The target is cell division protein ZapA from Seleniivibrio, possibly just one domain of it.

Target sequence: MPVYEHKVNINGLQYPLVTDRDKEFVDRVTEMLQNRMNEIKSKINVLDTQKLAVMAALTISAQYLDLKEAAEAADAILDDLLRKSDK

Starting nanobody, numbered sequentially along the chain: QVQLQESGGGLVQAGGSLRLSCAASGSTFILHRWGWYRQAPGKEREQVAGIRRDGVTYYADSVKGRFTISRDNDTVYLQMNSLKPEDTAVYYCAAYPPFRLAGDRNYVYWGQGTQVTVSS

Every structure and binding effect described here comes from computation, and none has been observed experimentally.

The first step, H32D/R33A/V56I/V108D, is predicted to leave binding about the same. In CDR1, R33 forms a salt bridge with target D20 and rests against target M1, whereas alanine only grazes D20. Meanwhile, D32 turns the histidine's packing against target R21 into a salt bridge. I56 in CDR2 makes fuller contact with target M1, and position 108 stays clear of the interface. One charge pair may simply offset the loss of the other. The starting design remains the parent sequence.

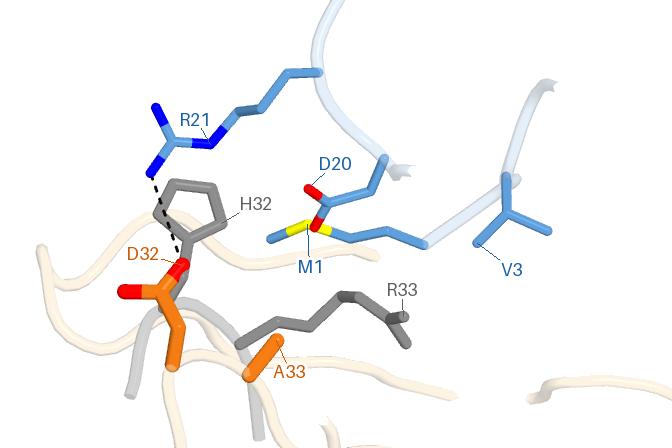
R33A and H32D beside target M1, D20 and R21, with old side chains in gray, new ones in orange and target residues in blue. In every panel, a dashed line is a polar contact in that particular model; some don't hold up in repeat predictions, and the text doesn't count them.

R52G/Y58F/F99M/R100S is predicted to bind worse. In CDR2, R52 lies against target M1, D20 and R21 and hydrogen bonds to the D20 backbone, and glycine gives up nearly all of that. In CDR3, S100 keeps the backbone hydrogen bond to target V18 but loses the arginine's packing there. M99 still reaches the target's F25 and V29, trading L17 for V26, and F58 adds contact with target P2. The two shortened side chains are plausible culprits, and none of the swaps is kept.

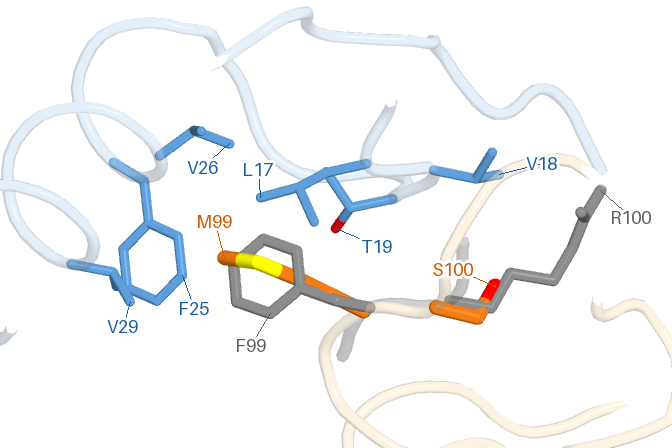
F99M and R100S with target L17, V18, T19, F25, V26 and V29.

Next comes F29I/Y58F/F99L/A102L, which is predicted to diminish binding. The variant has no reliable modelled pose, so only the old contacts can guide us. F99 covers a largely hydrophobic patch of target L17, T19, F25 and V29, which a shorter, branched leucine may fit less well. A102 sits against target P16 and hydrogen bonds to it through the backbone. Binder Y58 leans on target M1, while F29 only brushes the target.

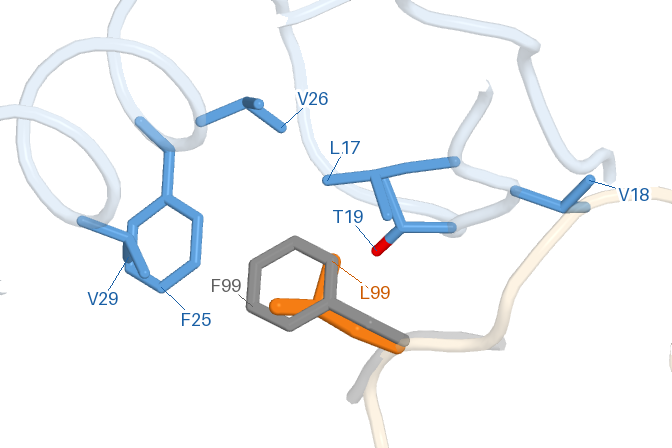
F99L with target L17, T19, F25 and V29.

With T57W/F99L/R100Y/L101A, the nanobody is predicted to bind much worse, and its position on the target is uncertain. Three consecutive CDR3 residues change, all of which contact the target strand running from Y15 to T19. Alanine at 101 probably cannot replace the leucine's packing on target Y15 and P16. W57 also adds considerable bulk where threonine scarcely reaches target M1.

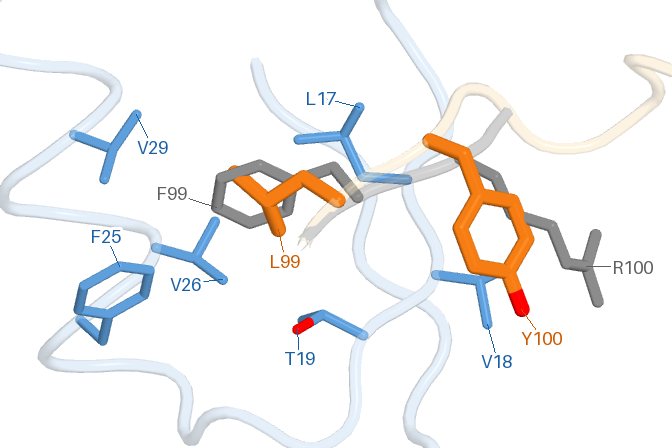
F99L and R100Y with target L17, V18, T19 and F25.

F29Y/R52E/Y58W/R100K is predicted to bind worse than the parent sequence, again without a dependable pose. R52 sits near the like-charged target R21, so glutamate might seem a natural partner. However, it would also lie near the acidic target D20, and it cannot donate the arginine's hydrogen bond to that residue's backbone. The other swaps, including lysine beside target V18, are chemically milder, but their effects cannot be separated.

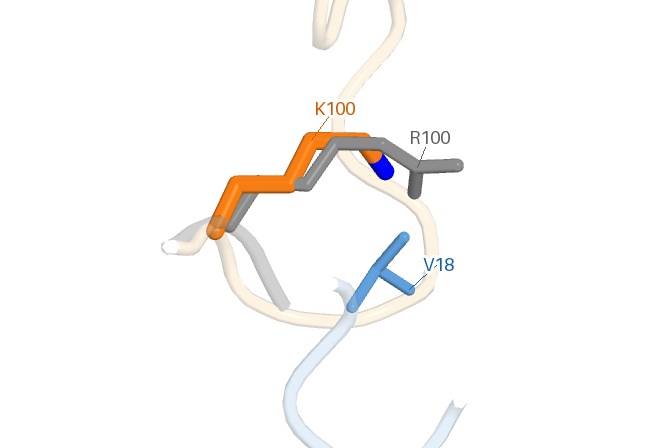
R100K beside target V18.

A large drop in binding is predicted for R33K/R52Y/V56T/R100N. Both binder arginines that contact target D20 are replaced together. Lysine keeps the charge at 33 but has less reach and a different hydrogen bonding geometry, while tyrosine puts a rigid ring at 52. Asparagine at 100 offers little nonpolar surface to target V18. With no trustworthy pose, these remain possible explanations only.

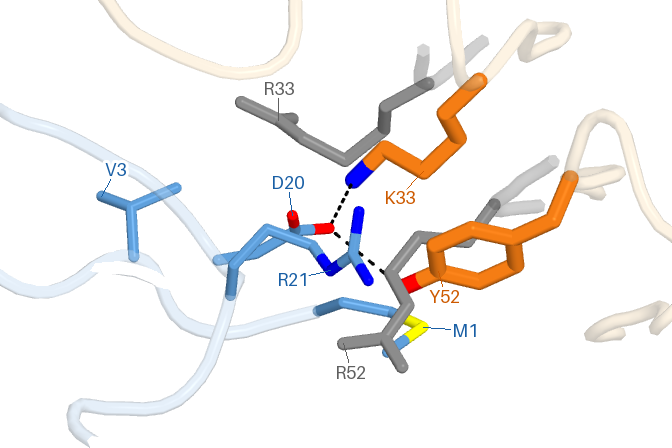
R52Y and R33K near target M1, D20 and R21.

The step R33A/W34Y/Y96Q/L101W is predicted to diminish binding sharply and gives no settled pose. Alanine again removes the salt bridge to target D20, this time with no aspartate at 32 to compensate. Binder W34 and Y96 have no steady target contacts, so any effect from them may come through the shape of the loops. Tryptophan at 101 is far bulkier than the leucine lying on target Y15 and P16.

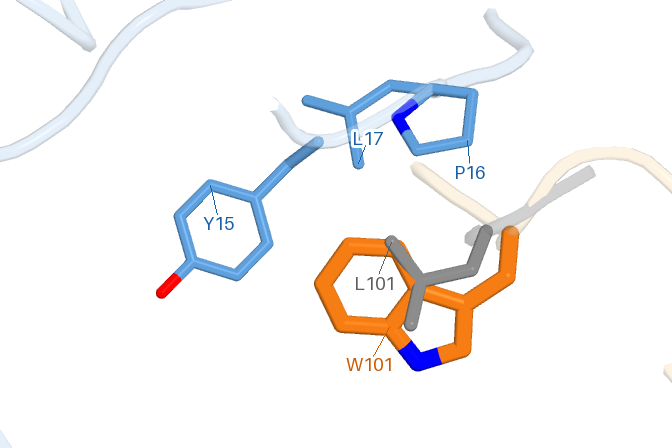
L101W with target Y15, P16 and L17.

H32W/R33Y/R52L/R100L is also predicted to bind far worse. The residues at 32, 33 and 52 face the charged target pair D20 and R21, and all become aromatic or aliphatic. No convincing pose emerges, but a reasonable inference is that this polar loop of the target is poorly served by nonpolar bulk in place of a salt bridge and a hydrogen bond.

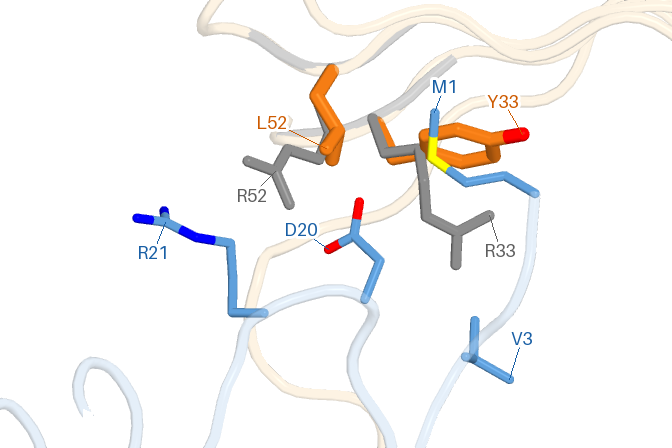
R52L and R33Y near target M1, D20 and R21, with the variant laid onto the earlier design's pose.

For H32Q/R52K/P98W/A102W, the prediction is much worse binding, with no clear placement on the target. Binder P98 and A102 form backbone hydrogen bonds to target T19 and P16, at either end of the CDR3 stretch that follows the target strand. Such bonds need the chains to come close, and tryptophans at both ends could hold them apart. The swaps at 32 and 52 also alter both residues resting on target R21.

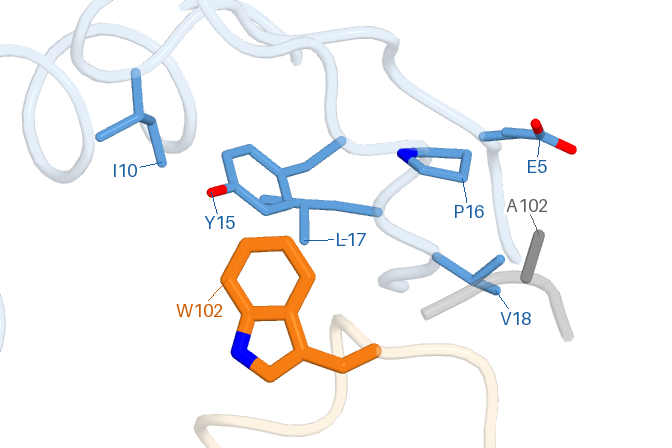
A102W near target E5, Y15, P16 and V18, with the variant laid onto the earlier design's pose.

I51Y/Y58T/R100L/A102K is predicted to diminish binding greatly, and the pose is unresolved. Threonine removes the ring at 58 that packs against target M1. Leucine at 100 changes the surface offered to target V18, and lysine puts a long, charged side chain where alanine meets target P16. Binder I51 has no steady target contact, though tyrosine there could disturb CDR2.

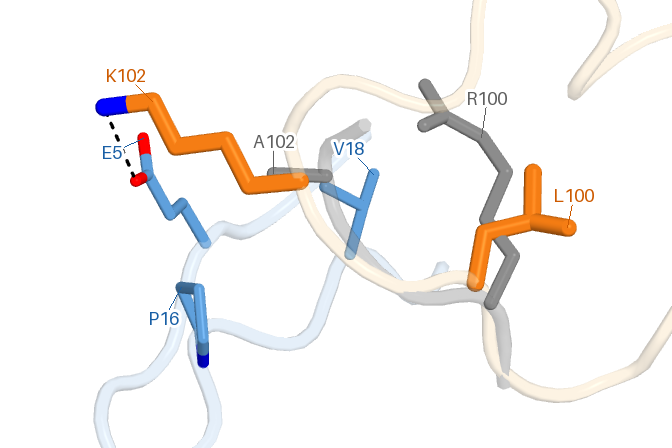
A102K and R100L with target E5, P16 and V18.

R33L/P98Q/R100F/A102V is predicted to bind worse, although it adds several contacts. Q98 hydrogen bonds to target R21, V102 extends its packing to target E5 and V18, and F100 still lies on V18. The CDR3 backbone bonds all survive. Against that, L33 touches target D20 without forming a salt bridge, binder H32 loses target R21, and binder L101 shifts from target Y15 to L17. The lost charge pair may outweigh the added packing. The parent sequence is still the starting design.

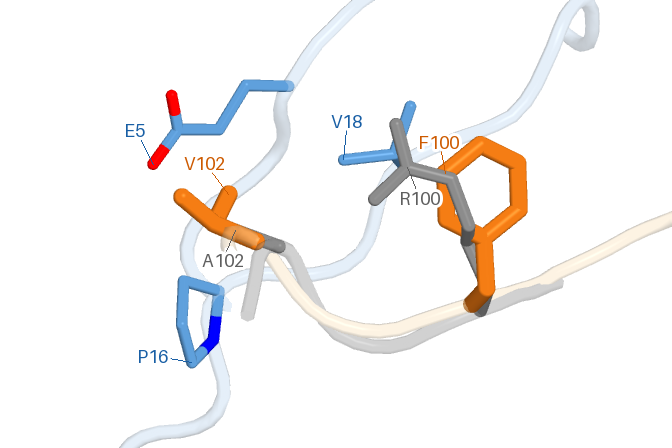
A102V and R100F with target E5, P16 and V18.

P98G/F99M/L101F/Y107L is predicted to boost binding. G98 retains the backbone hydrogen bond to target T19 and may let the loop settle more freely than proline does. F101 packs on target Y15 and L17, where leucine met Y15 and P16, so an aromatic ring now lies against the target's hydrophobic strand. M99 keeps target L17 and T19 but makes less contact than phenylalanine did, and L107 stays off the target.

Elsewhere, binder Q47 gains packing on target M1 and Y58 on target P2, while binder H32, R33 and R52 each lose some. No single swap can take the credit, especially as F99M also appeared in a variant predicted to bind worse. All four enter the new parent sequence.

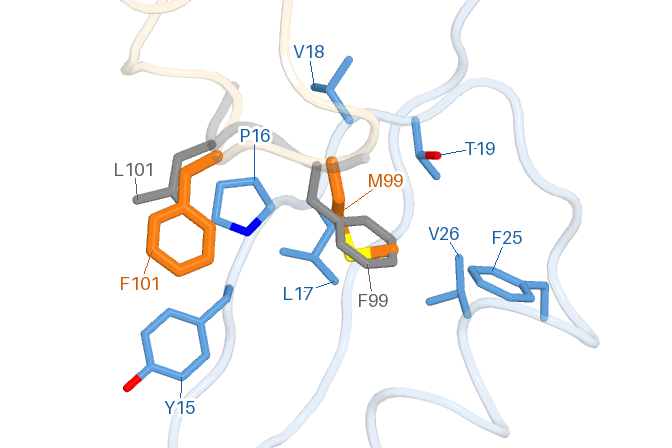
F99M and L101F with target Y15, P16, L17, T19 and F25.

On that background, Y58K/Y96W/G98I/R100Y is predicted to bind much worse and cannot be placed with confidence. Lysine replaces the ring lying on target M1 and P2, and W96 enlarges a residue that only skims M1. The branched isoleucine at 98 may restrict the backbone where it bonds to target T19. Tyrosine beside target V18 has now appeared in two steps with large predicted losses, though never alone.

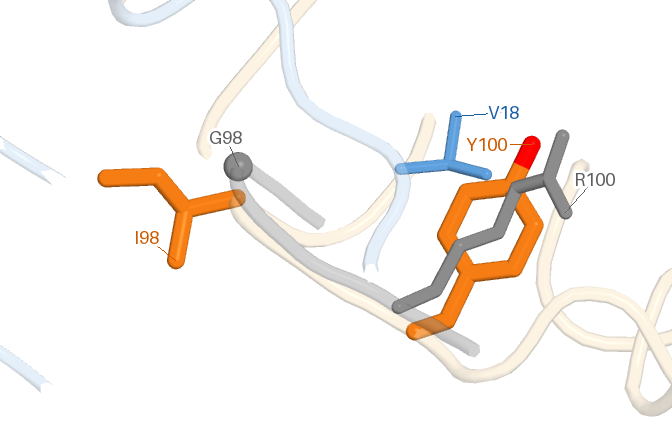
G98I and R100Y with target V18, the variant laid onto the earlier design's pose.

H32D/G50I/Y58W/R100H is predicted to bind better. In CDR2, G50 hardly reaches target M1, whereas isoleucine packs against it. W58 also lies on M1, though it gives up target P2, so the methionine gains a plausibly better hydrophobic seat. H100 preserves both the backbone bond and the packing with target V18. D32 has no steady contact here, unlike in the first step, although it and H100 reduce the binder's positive charge.

Some packing is lost, including that of binder R52 on target M1 and M99 on target T19, leaving M99 against L17 and F25. The four swaps are carried forward together as the parent sequence.

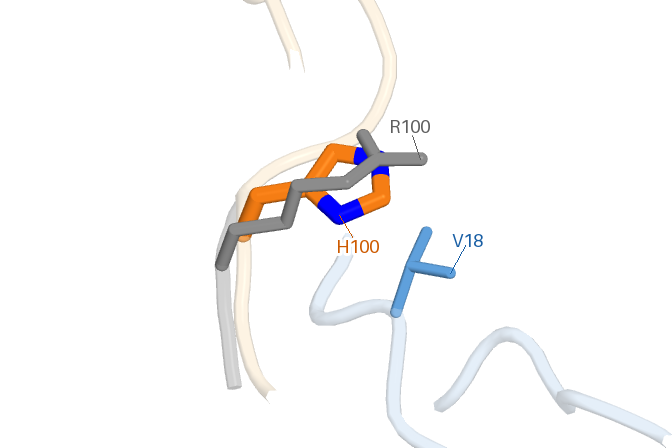
R100H beside target V18.

R33A/I50G/W58Y/H100R, which reverses three of those swaps, is predicted to diminish binding. G50 largely withdraws from target M1, Y58 returns to M1 and P2, and R100 makes the same contacts with target V18 as histidine. A33 loses the salt bridge to target D20, but binder R52 forms one instead and regains M1. The result fits a benefit from I50, W58 or H100, although the loss of R33 clouds the comparison. The parent sequence stands.

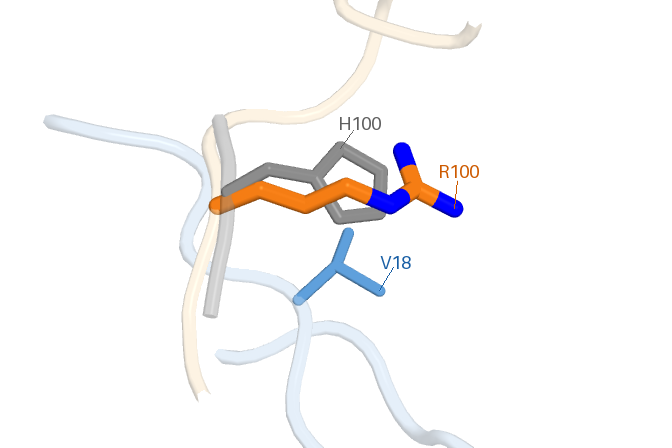
H100R beside target V18.

Binding is predicted to be far worse with W58R/Y96I/M99K/F101Y, which has no credible pose. Two hydrophobic contacts receive charged side chains: arginine at 58 by target M1, and lysine at 99 by target L17 and F25. Shielding those charges from water would probably be costly. Y101 also adds a hydroxyl to the ring that packs on target Y15 and L17, while position 96 has little direct contact to lose.

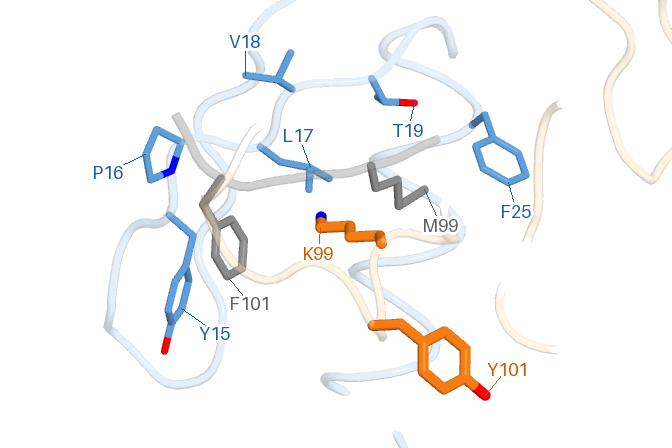
M99K and F101Y with target Y15, L17, T19 and F25, the variant laid onto the earlier design's pose.

W58Y/H100R/F101W/G103S is predicted to bind worse. Y58 still meets target M1, W101 still meets target Y15 and L17, and S103 makes no steady contact. R100 keeps its backbone bond to target V18 but no longer packs there. Binder M99 regains target T19 and binder R105 forms a salt bridge with target E5, so the contacts explain the decline poorly. Still, both steps that restore Y58 and R100 together lead to a predicted loss. These swaps are dropped.

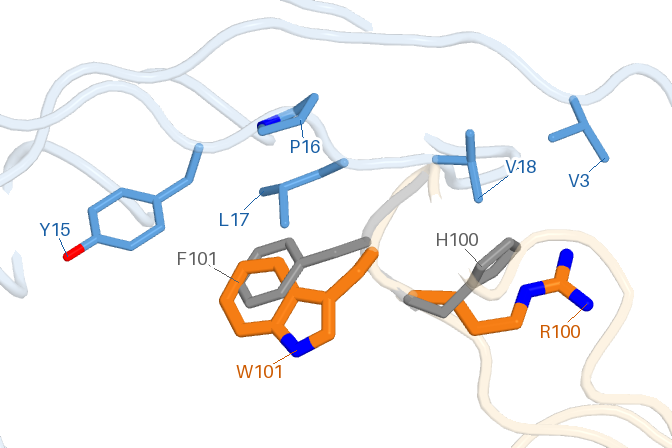
F101W and H100R with target Y15, P16, L17 and V18.

The best design overall carries H32D/G50I/Y58W/P98G/F99M/R100H/L101F/Y107L. It is predicted to bind far better than the starting nanobody, with moderate confidence in the modelled interface.

Final sequence: QVQLQESGGGLVQAGGSLRLSCAASGSTFILDRWGWYRQAPGKEREQVAIIRRDGVTWYADSVKGRFTISRDNDTVYLQMNSLKPEDTAVYYCAAYPGMHFAGDRNLVYWGQGTQVTVSS

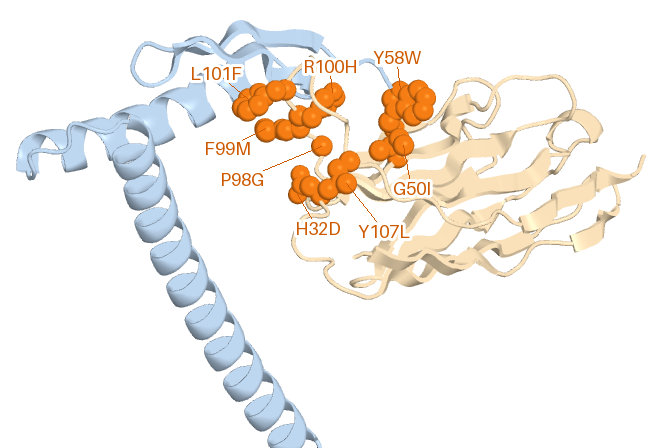
The whole final complex, with the target in pale blue, the binder in pale orange and side chains that differ from the start as orange spheres.

For this target, the predictions favor a CDR3 whose backbone bonds to the target strand, with binder positions 98, 100 and 102 meeting target T19, V18 and P16. The favored combination has a small residue at each end (G98 and A102), a flexible hydrophobic M99 against target L17 and F25, H100 resting on target V18, and an aromatic F101 against target Y15 and L17. Around target M1, they favor hydrophobic packing from binder I50 and W58, with framework Q47 bonding to the methionine's backbone. The target's charged loop is best matched by keeping binder R33 for the salt bridge to D20, and R52 alongside R21 despite their like charges.

The predictions disfavor charged side chains at binder positions 58 and 99, bulk at 98 and 102, and replacing the arginines at 33 and 52 with nonpolar residues. Because every step changes several residues, these preferences are inferred from combinations of swaps.